# Nanobody design review: DUF2241 domain-containing protein

Target, a DUF2241 domain-containing protein: MNGETSLEKLLQSMKPELNDGEYVFVTGIDPMSLPDVEVVGSFKEREGWTVILQRSSADALKLPYSYVCAWITLTVHSSLEAVGLTAAFATALGKAGISCNVMAAYYHDHIFVGVNDAQNAMAVLNALSRQ

Starting nanobody, numbered sequentially along the chain: EVKLVESGGGLVQPGGSLRLSCAASGRTLSTYYAGWYRQTPGKQRDLVAGISDSGYAWYGDSVKGRFTISRDNTKNTVYLQMNSLKPEDTAVYYCAAREASFFSGESEFYWGQGTQVTVSS

Every judgment of binding here rests on a prediction of the interface, so structures and outcomes alike were computed, not measured.

## 1. F102P

F102, in the binder's CDR3, only grazed target S99. With proline there, predicted binding was essentially unchanged, and the starting design was retained. P102 made the same marginal contact, while binder F109 settled against target N116. The aromatic ring at 102 probably contributed little.

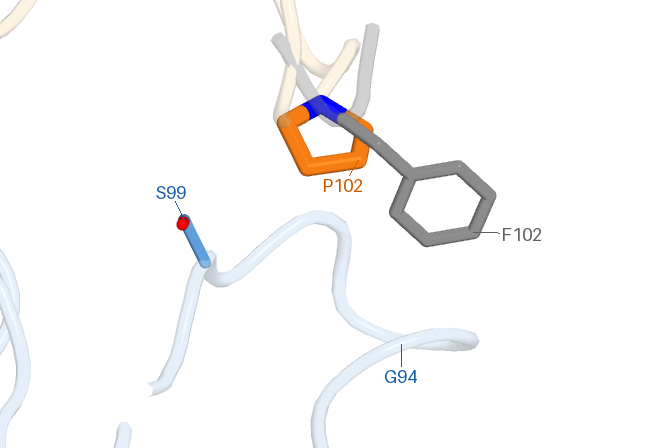
F102P near target G94 and S99, with the old side chain gray, the new one orange and target residues blue. Here and below, any dashes link polar atoms that lie close in one sampled model; the text goes by what most predictions agree on, which may be fewer bonds.

## 2. Y33V/R98K

Y33 in CDR1 lay against target A96 and G97, while R98 in CDR3 hydrogen-bonded to the target's G97 backbone and formed a salt bridge with its D117. Predicted affinity stayed about level, and the pair was not kept. V33 scarcely reached A96 and G97, and K98 preserved only the salt bridge. This suggests that the lost packing and hydrogen bond were dispensable in this background.

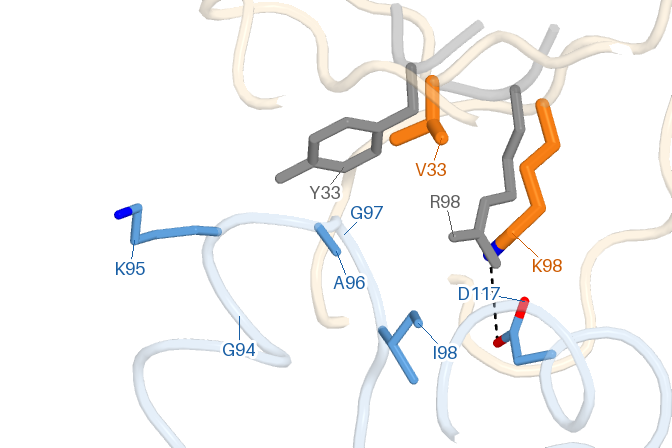
Y33V/R98K with target A96, G97 and D117.

## 3. Y56I

The CDR2 residue Y56 rested on target K95. Isoleucine made a far poorer predicted binder and was dropped. The variant could not be placed reliably on the target, perhaps because a short, branched side chain cannot cover lysine's hydrocarbon stem as a flat ring can.

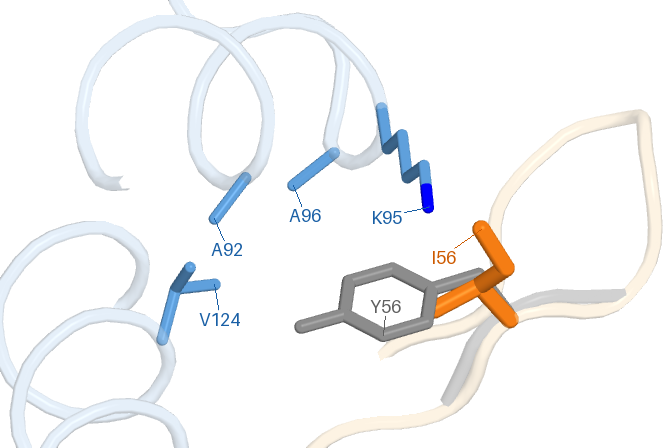
Y56I overlaid on the earlier pose, near target K95 and A96.

## 4. F109Y

F109 in CDR3 made only glancing contact with target N116, D117 and N120. Adding a hydroxyl was predicted to boost binding, and this variant became the best design so far. Y109 merely brushed D117 and N120, and binder R98 lost its salt bridge to D117. Tyrosine may suit these polar neighbors, but the contacts did not explain the gain.

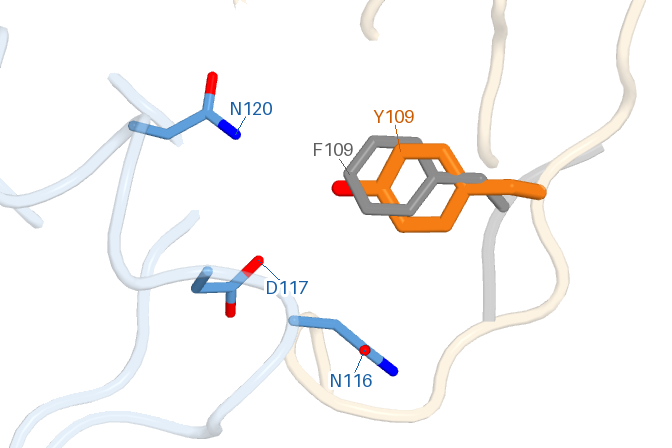
F109Y beside target N116, D117 and N120.

## 5. W58V/Y59L

In CDR2, W58 nestled against target A96, N120 and V124 and hydrogen-bonded to N120, whereas Y59 just skimmed target A123. Predicted affinity was much lower with the two mutations, which were discarded. No dependable binding arrangement emerged. Losing the broad indole ring was the likelier cause, although neither mutation was tested alone.

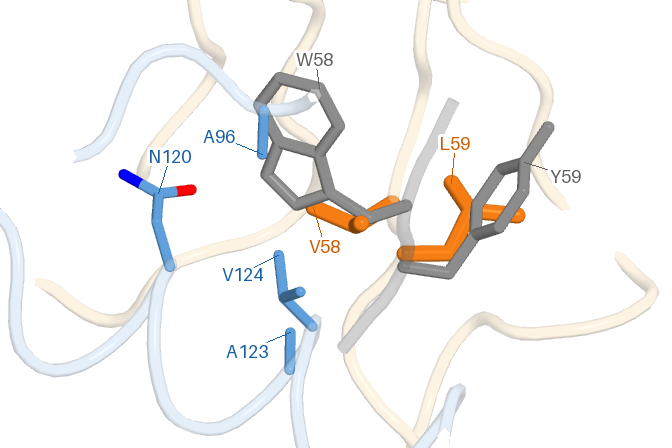
W58V/Y59L with target A96, N120, A123 and V124.

## 6. Y56L

In the best design so far, Y56 covered both K95 and A96 on a target helix. Leucine sharply reduced predicted binding, so tyrosine stayed. The modelled complex was uncertain, as with isoleucine, suggesting that hydrophobicity alone could not replace the ring's shape or its hydroxyl.

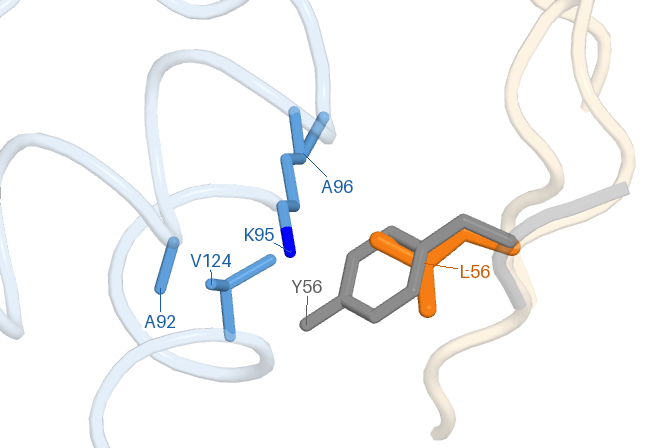
Y56L among target A92, K95, A96 and V124.

## 7. Y109E

Glutamate replaced the CDR3 tyrosine that lightly touched target D117 and N120. The result was a much poorer predicted binder and was set aside. Its position on the target was unresolved, but removing a ring and bringing a negative charge near D117 could both have been costly.

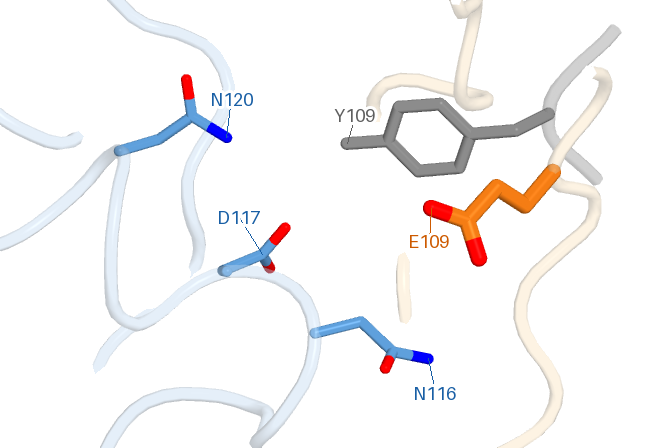
Y109E near target N116, D117 and N120.

## 8. S52Q/S104R

S52 in CDR2 grazed target K95, and S104 in CDR3 hydrogen-bonded to target D117. Together the mutations were predicted to diminish binding greatly, and both serines were retained. No trustworthy complex was obtained. Although arginine can pair with aspartate, either larger side chain may have crowded a space that suited serine.

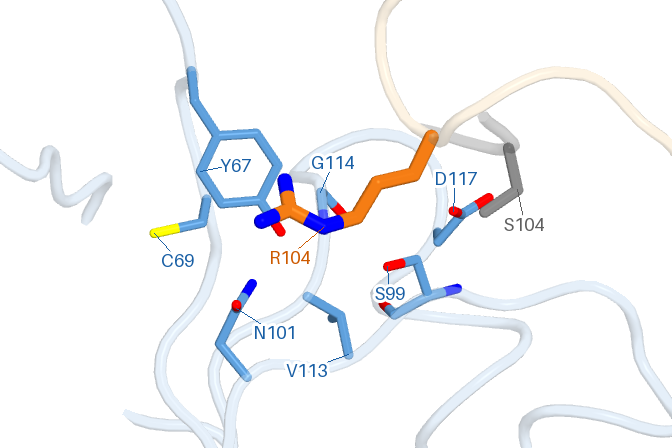
S104R overlaid on the earlier pose, near target S99, G114 and D117.

## 9. W58Q/Y59L

Glutamine replaced the tryptophan spanning target A96, N120 and V124, and leucine again replaced Y59 near target A123. Predicted binding was severely reduced, and the pair was dropped. The new contacts could not be established. Glutamine can donate a hydrogen bond but probably lacks the necessary packing surface; Y59L, shared with trial 5, could also have been responsible.

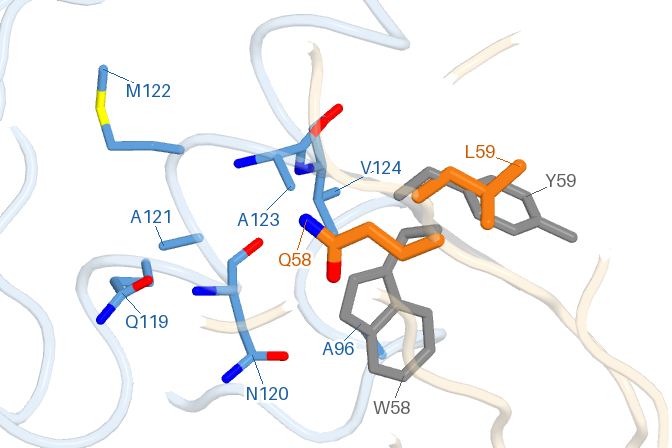
W58Q/Y59L overlaid on the earlier pose, with target A96, N120, A123 and V124.

## 10. R98L/E106Q

Within CDR3, R98 hydrogen-bonded to the backbone of target G97, while E106 had no persistent target partner. This variant had far lower predicted affinity and went no further. It lacked a well-defined orientation on the target. Leucine's inability to form a side-chain hydrogen bond was a plausible cause, though E106Q might have disturbed the loop.

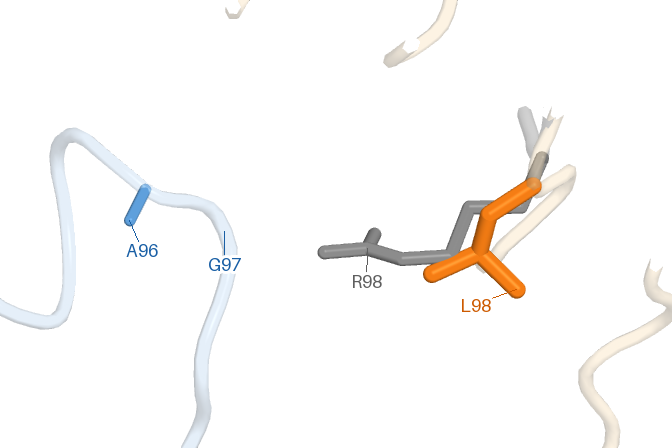
R98L overlaid on the earlier pose, beside target A96 and G97.

## 11. Y56L/R98K

These mutations replaced the binder's ring on target K95 and A96 and its arginine at the target's G97 backbone. Predicted binding was greatly reduced, and neither was kept. The model offered no reliable contacts. Y56L alone had caused a large drop in trial 6, so this result said little about lysine at 98.

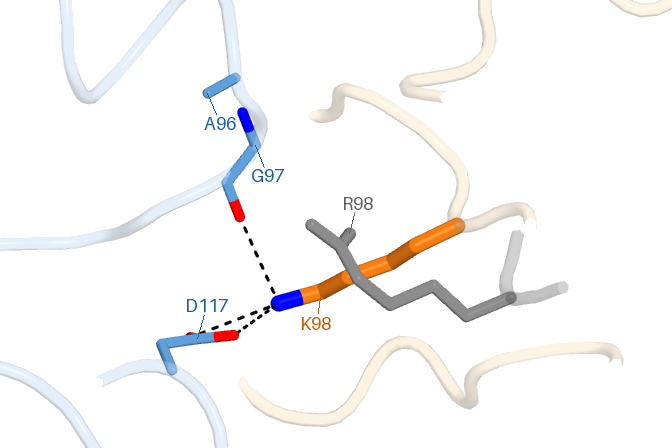
R98K with target A96, G97 and D117.

## 12. R98T/S104Y

Both CDR3 residues made hydrogen bonds, R98 to the target's G97 backbone and S104 to its D117. Replacing them gave a far poorer predicted binder, which was rejected. The complex was poorly defined. Threonine may have been too short to reach, or tyrosine too bulky to fit, but the trial could not separate these effects.

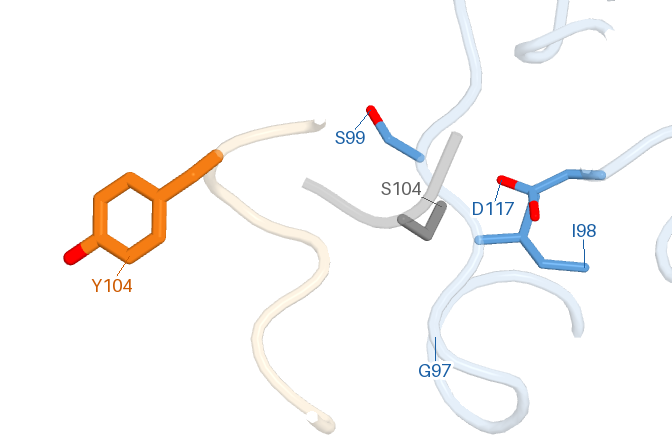
S104Y overlaid on the earlier pose, near target G97, S99 and D117.

## 13. Y56A

Alanine cut the CDR2 side chain lying over target K95 and A96 back to a methyl group. Predicted affinity was much lower, and Y56 remained. No convincing placement was found. Since a small residue fared badly too, the leucine and isoleucine results probably reflected missing tyrosine contacts more than clashes.

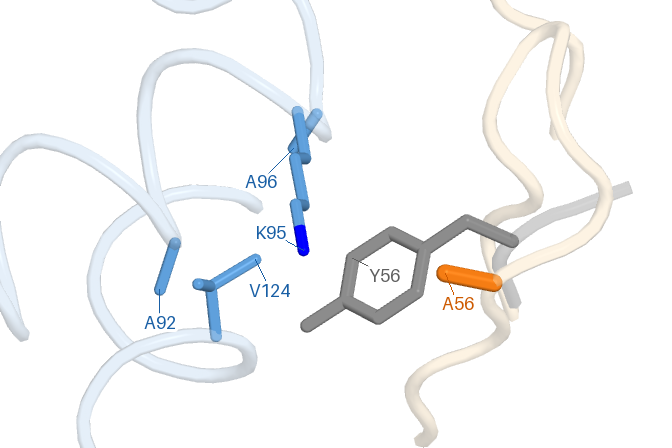
Y56A among target A92, K95, A96 and V124.

## 14. Y56E/R98Y

Glutamate took the place of Y56 against target K95 and A96, and tyrosine that of R98 at the target's G97 backbone. The combination was predicted to diminish binding steeply and was discarded. Its geometry was too uncertain to interpret. Any attraction between binder E56 and target K95 apparently could not offset the loss of the ring, the arginine or both.

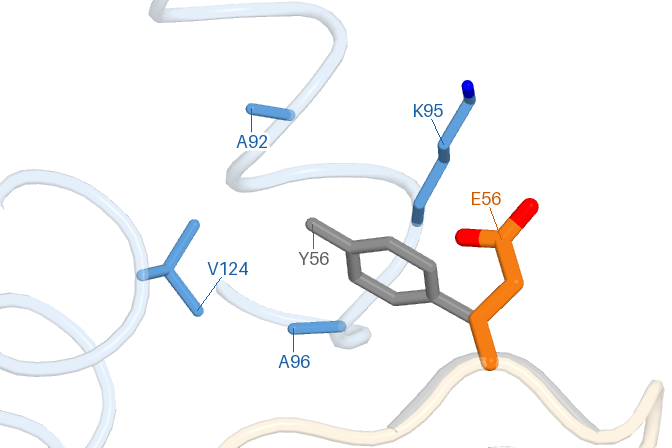
Y56E overlaid on the earlier pose, near target K95 and A96.

## 15. W58N/S104R

Binder W58 bridged target A96, N120 and V124, while binder S104 hydrogen-bonded to target D117. Predicted binding was again heavily reduced, leaving the best design so far in place. The variant had no clear docking position. Asparagine probably left much of the tryptophan's patch uncovered, but S104R, also present in trial 8, may have contributed.

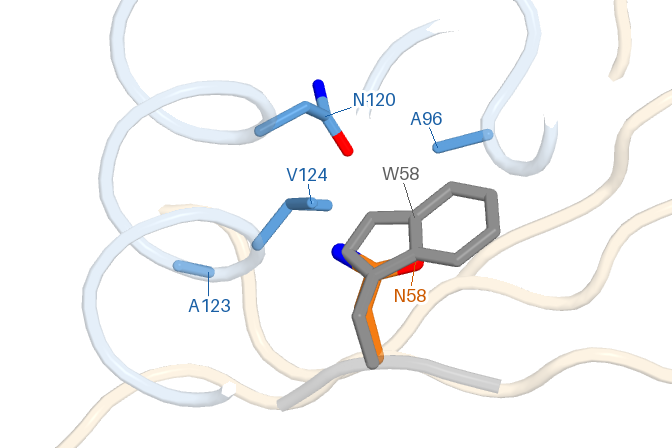
W58N overlaid on the earlier pose, with target A96, N120 and V124.

## 16. L29I/F102P

Neither L29 in CDR1 nor F102 in CDR3 consistently touched the target in the best design so far. Predicted binding was improved, and both mutations were carried forward alongside F109Y.

I29 still had no lasting target contact, and P102 only brushed target S99. Elsewhere, binder R98 regained its salt bridge with target D117, and binder Y109 leaned on target N116 and hydrogen-bonded to its backbone. The benefit may have been indirect, through loop shape. F102P had been neutral in trial 1, so the gain could reflect L29I, the pairing or the presence of Y109.

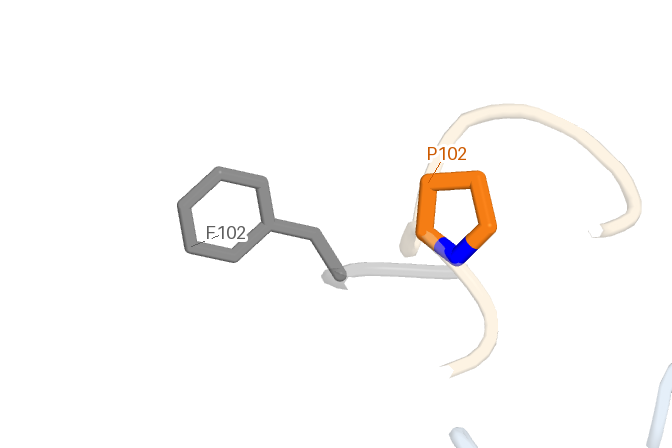
F102P, with the old binder overlaid on the new pose and no target residue close enough to draw.

## 17. Y56D/Y109K

Y56 still lay over target K95 and A96, while Y109 now contacted target N116 and hydrogen-bonded to its backbone and to target D117 and N120. With charged residues at both positions, predicted affinity was far lower, so the tyrosines stayed. No credible interface was modelled. Each position had already proved sensitive on its own, and losing either ring might have sufficed.

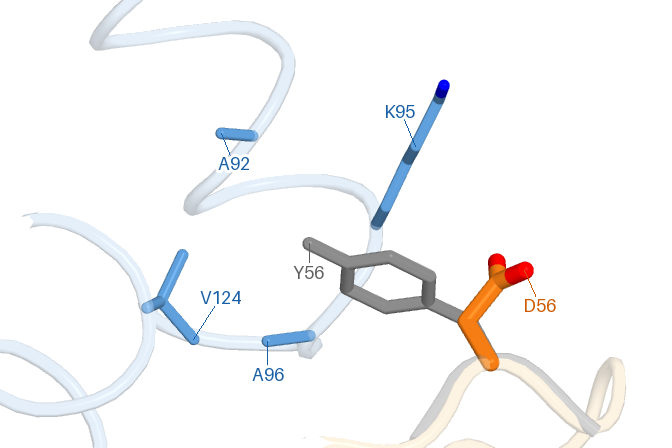
Y56D overlaid on the earlier pose, near target K95 and A96.

## 18. Y33V/A57T

Y33 in CDR1 sat against target A96 and G97, and A57 in CDR2 had no stable contact with the target. The double mutant was a better predicted binder and became the best design so far.

V33 only skimmed A96 and G97, and T57 found no regular target partner. Binder S52, however, now hydrogen-bonded to the target's K95 backbone and packed against A96, while binder Y109 lost its bond to the target's N116 backbone. A smaller residue at 33 may have let CDR2 approach more closely, or threonine may have adjusted that loop. Neither was isolated, and Y33V had brought no gain when paired with R98K.

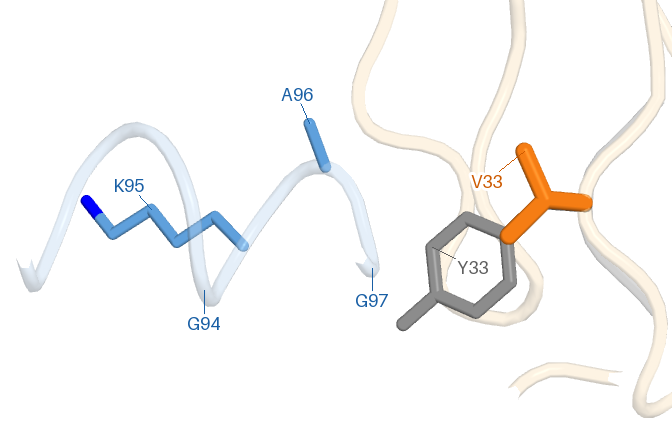
Y33V beside target G94, K95, A96 and G97.

## The best design and what this target wants

The best design overall came from trial 18 and carried L29I/Y33V/A57T/F102P/F109Y. Its predicted affinity was far higher than that of the starting nanobody, and its interface was modelled with confidence.

Final sequence: EVKLVESGGGLVQPGGSLRLSCAASGRTISTYVAGWYRQTPGKQRDLVAGISDSGYTWYGDSVKGRFTISRDNTKNTVYLQMNSLKPEDTAVYYCAAREASPFSGESEYYWGQGTQVTVSS

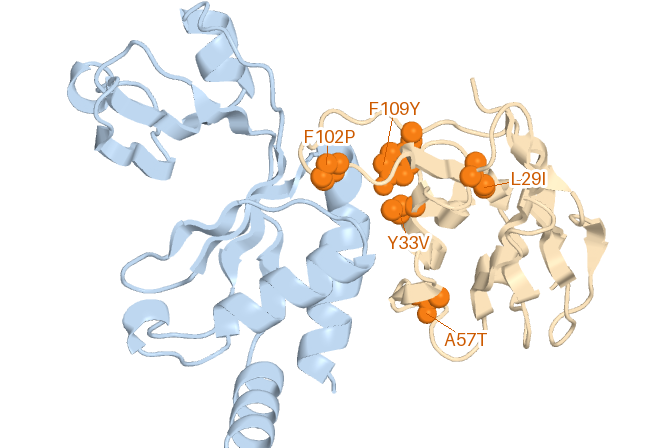
The whole final complex, with the target pale blue, the binder pale orange and side chains that differ from the start as orange spheres.

The predictions favor aromatic CDR2 residues against the target's helices: tyrosine at binder position 56 over K95 and A96, and tryptophan at 58 across A96, N120 and V124. The evidence was firmest for Y56, because W58 was only changed alongside other residues. Nearby, the small binder residue S52 reached the target's K95 backbone.

In CDR3, they favor tyrosine at 109, which finished against target N116 with a hydrogen bond to target D117. A long, positive side chain appears to suit position 98, where arginine linked the target's G97 backbone and D117. The framework also contributed, though these residues were never varied: Y37, R45 and L47 engaged the target's Q119–N120 stretch, and D61 formed a salt bridge with target R130.

Binder positions 29, 33, 57 and 102 offered room for change, with predicted gains arising from paired mutations. The predictions argue against aliphatic residues at 56 and glutamate at 109. Less certainly, because the mutations came in pairs, they also disfavor acids at 56, lysine at 109, smaller residues at 58, neutral residues at 98 and bulky replacements for S52 or S104.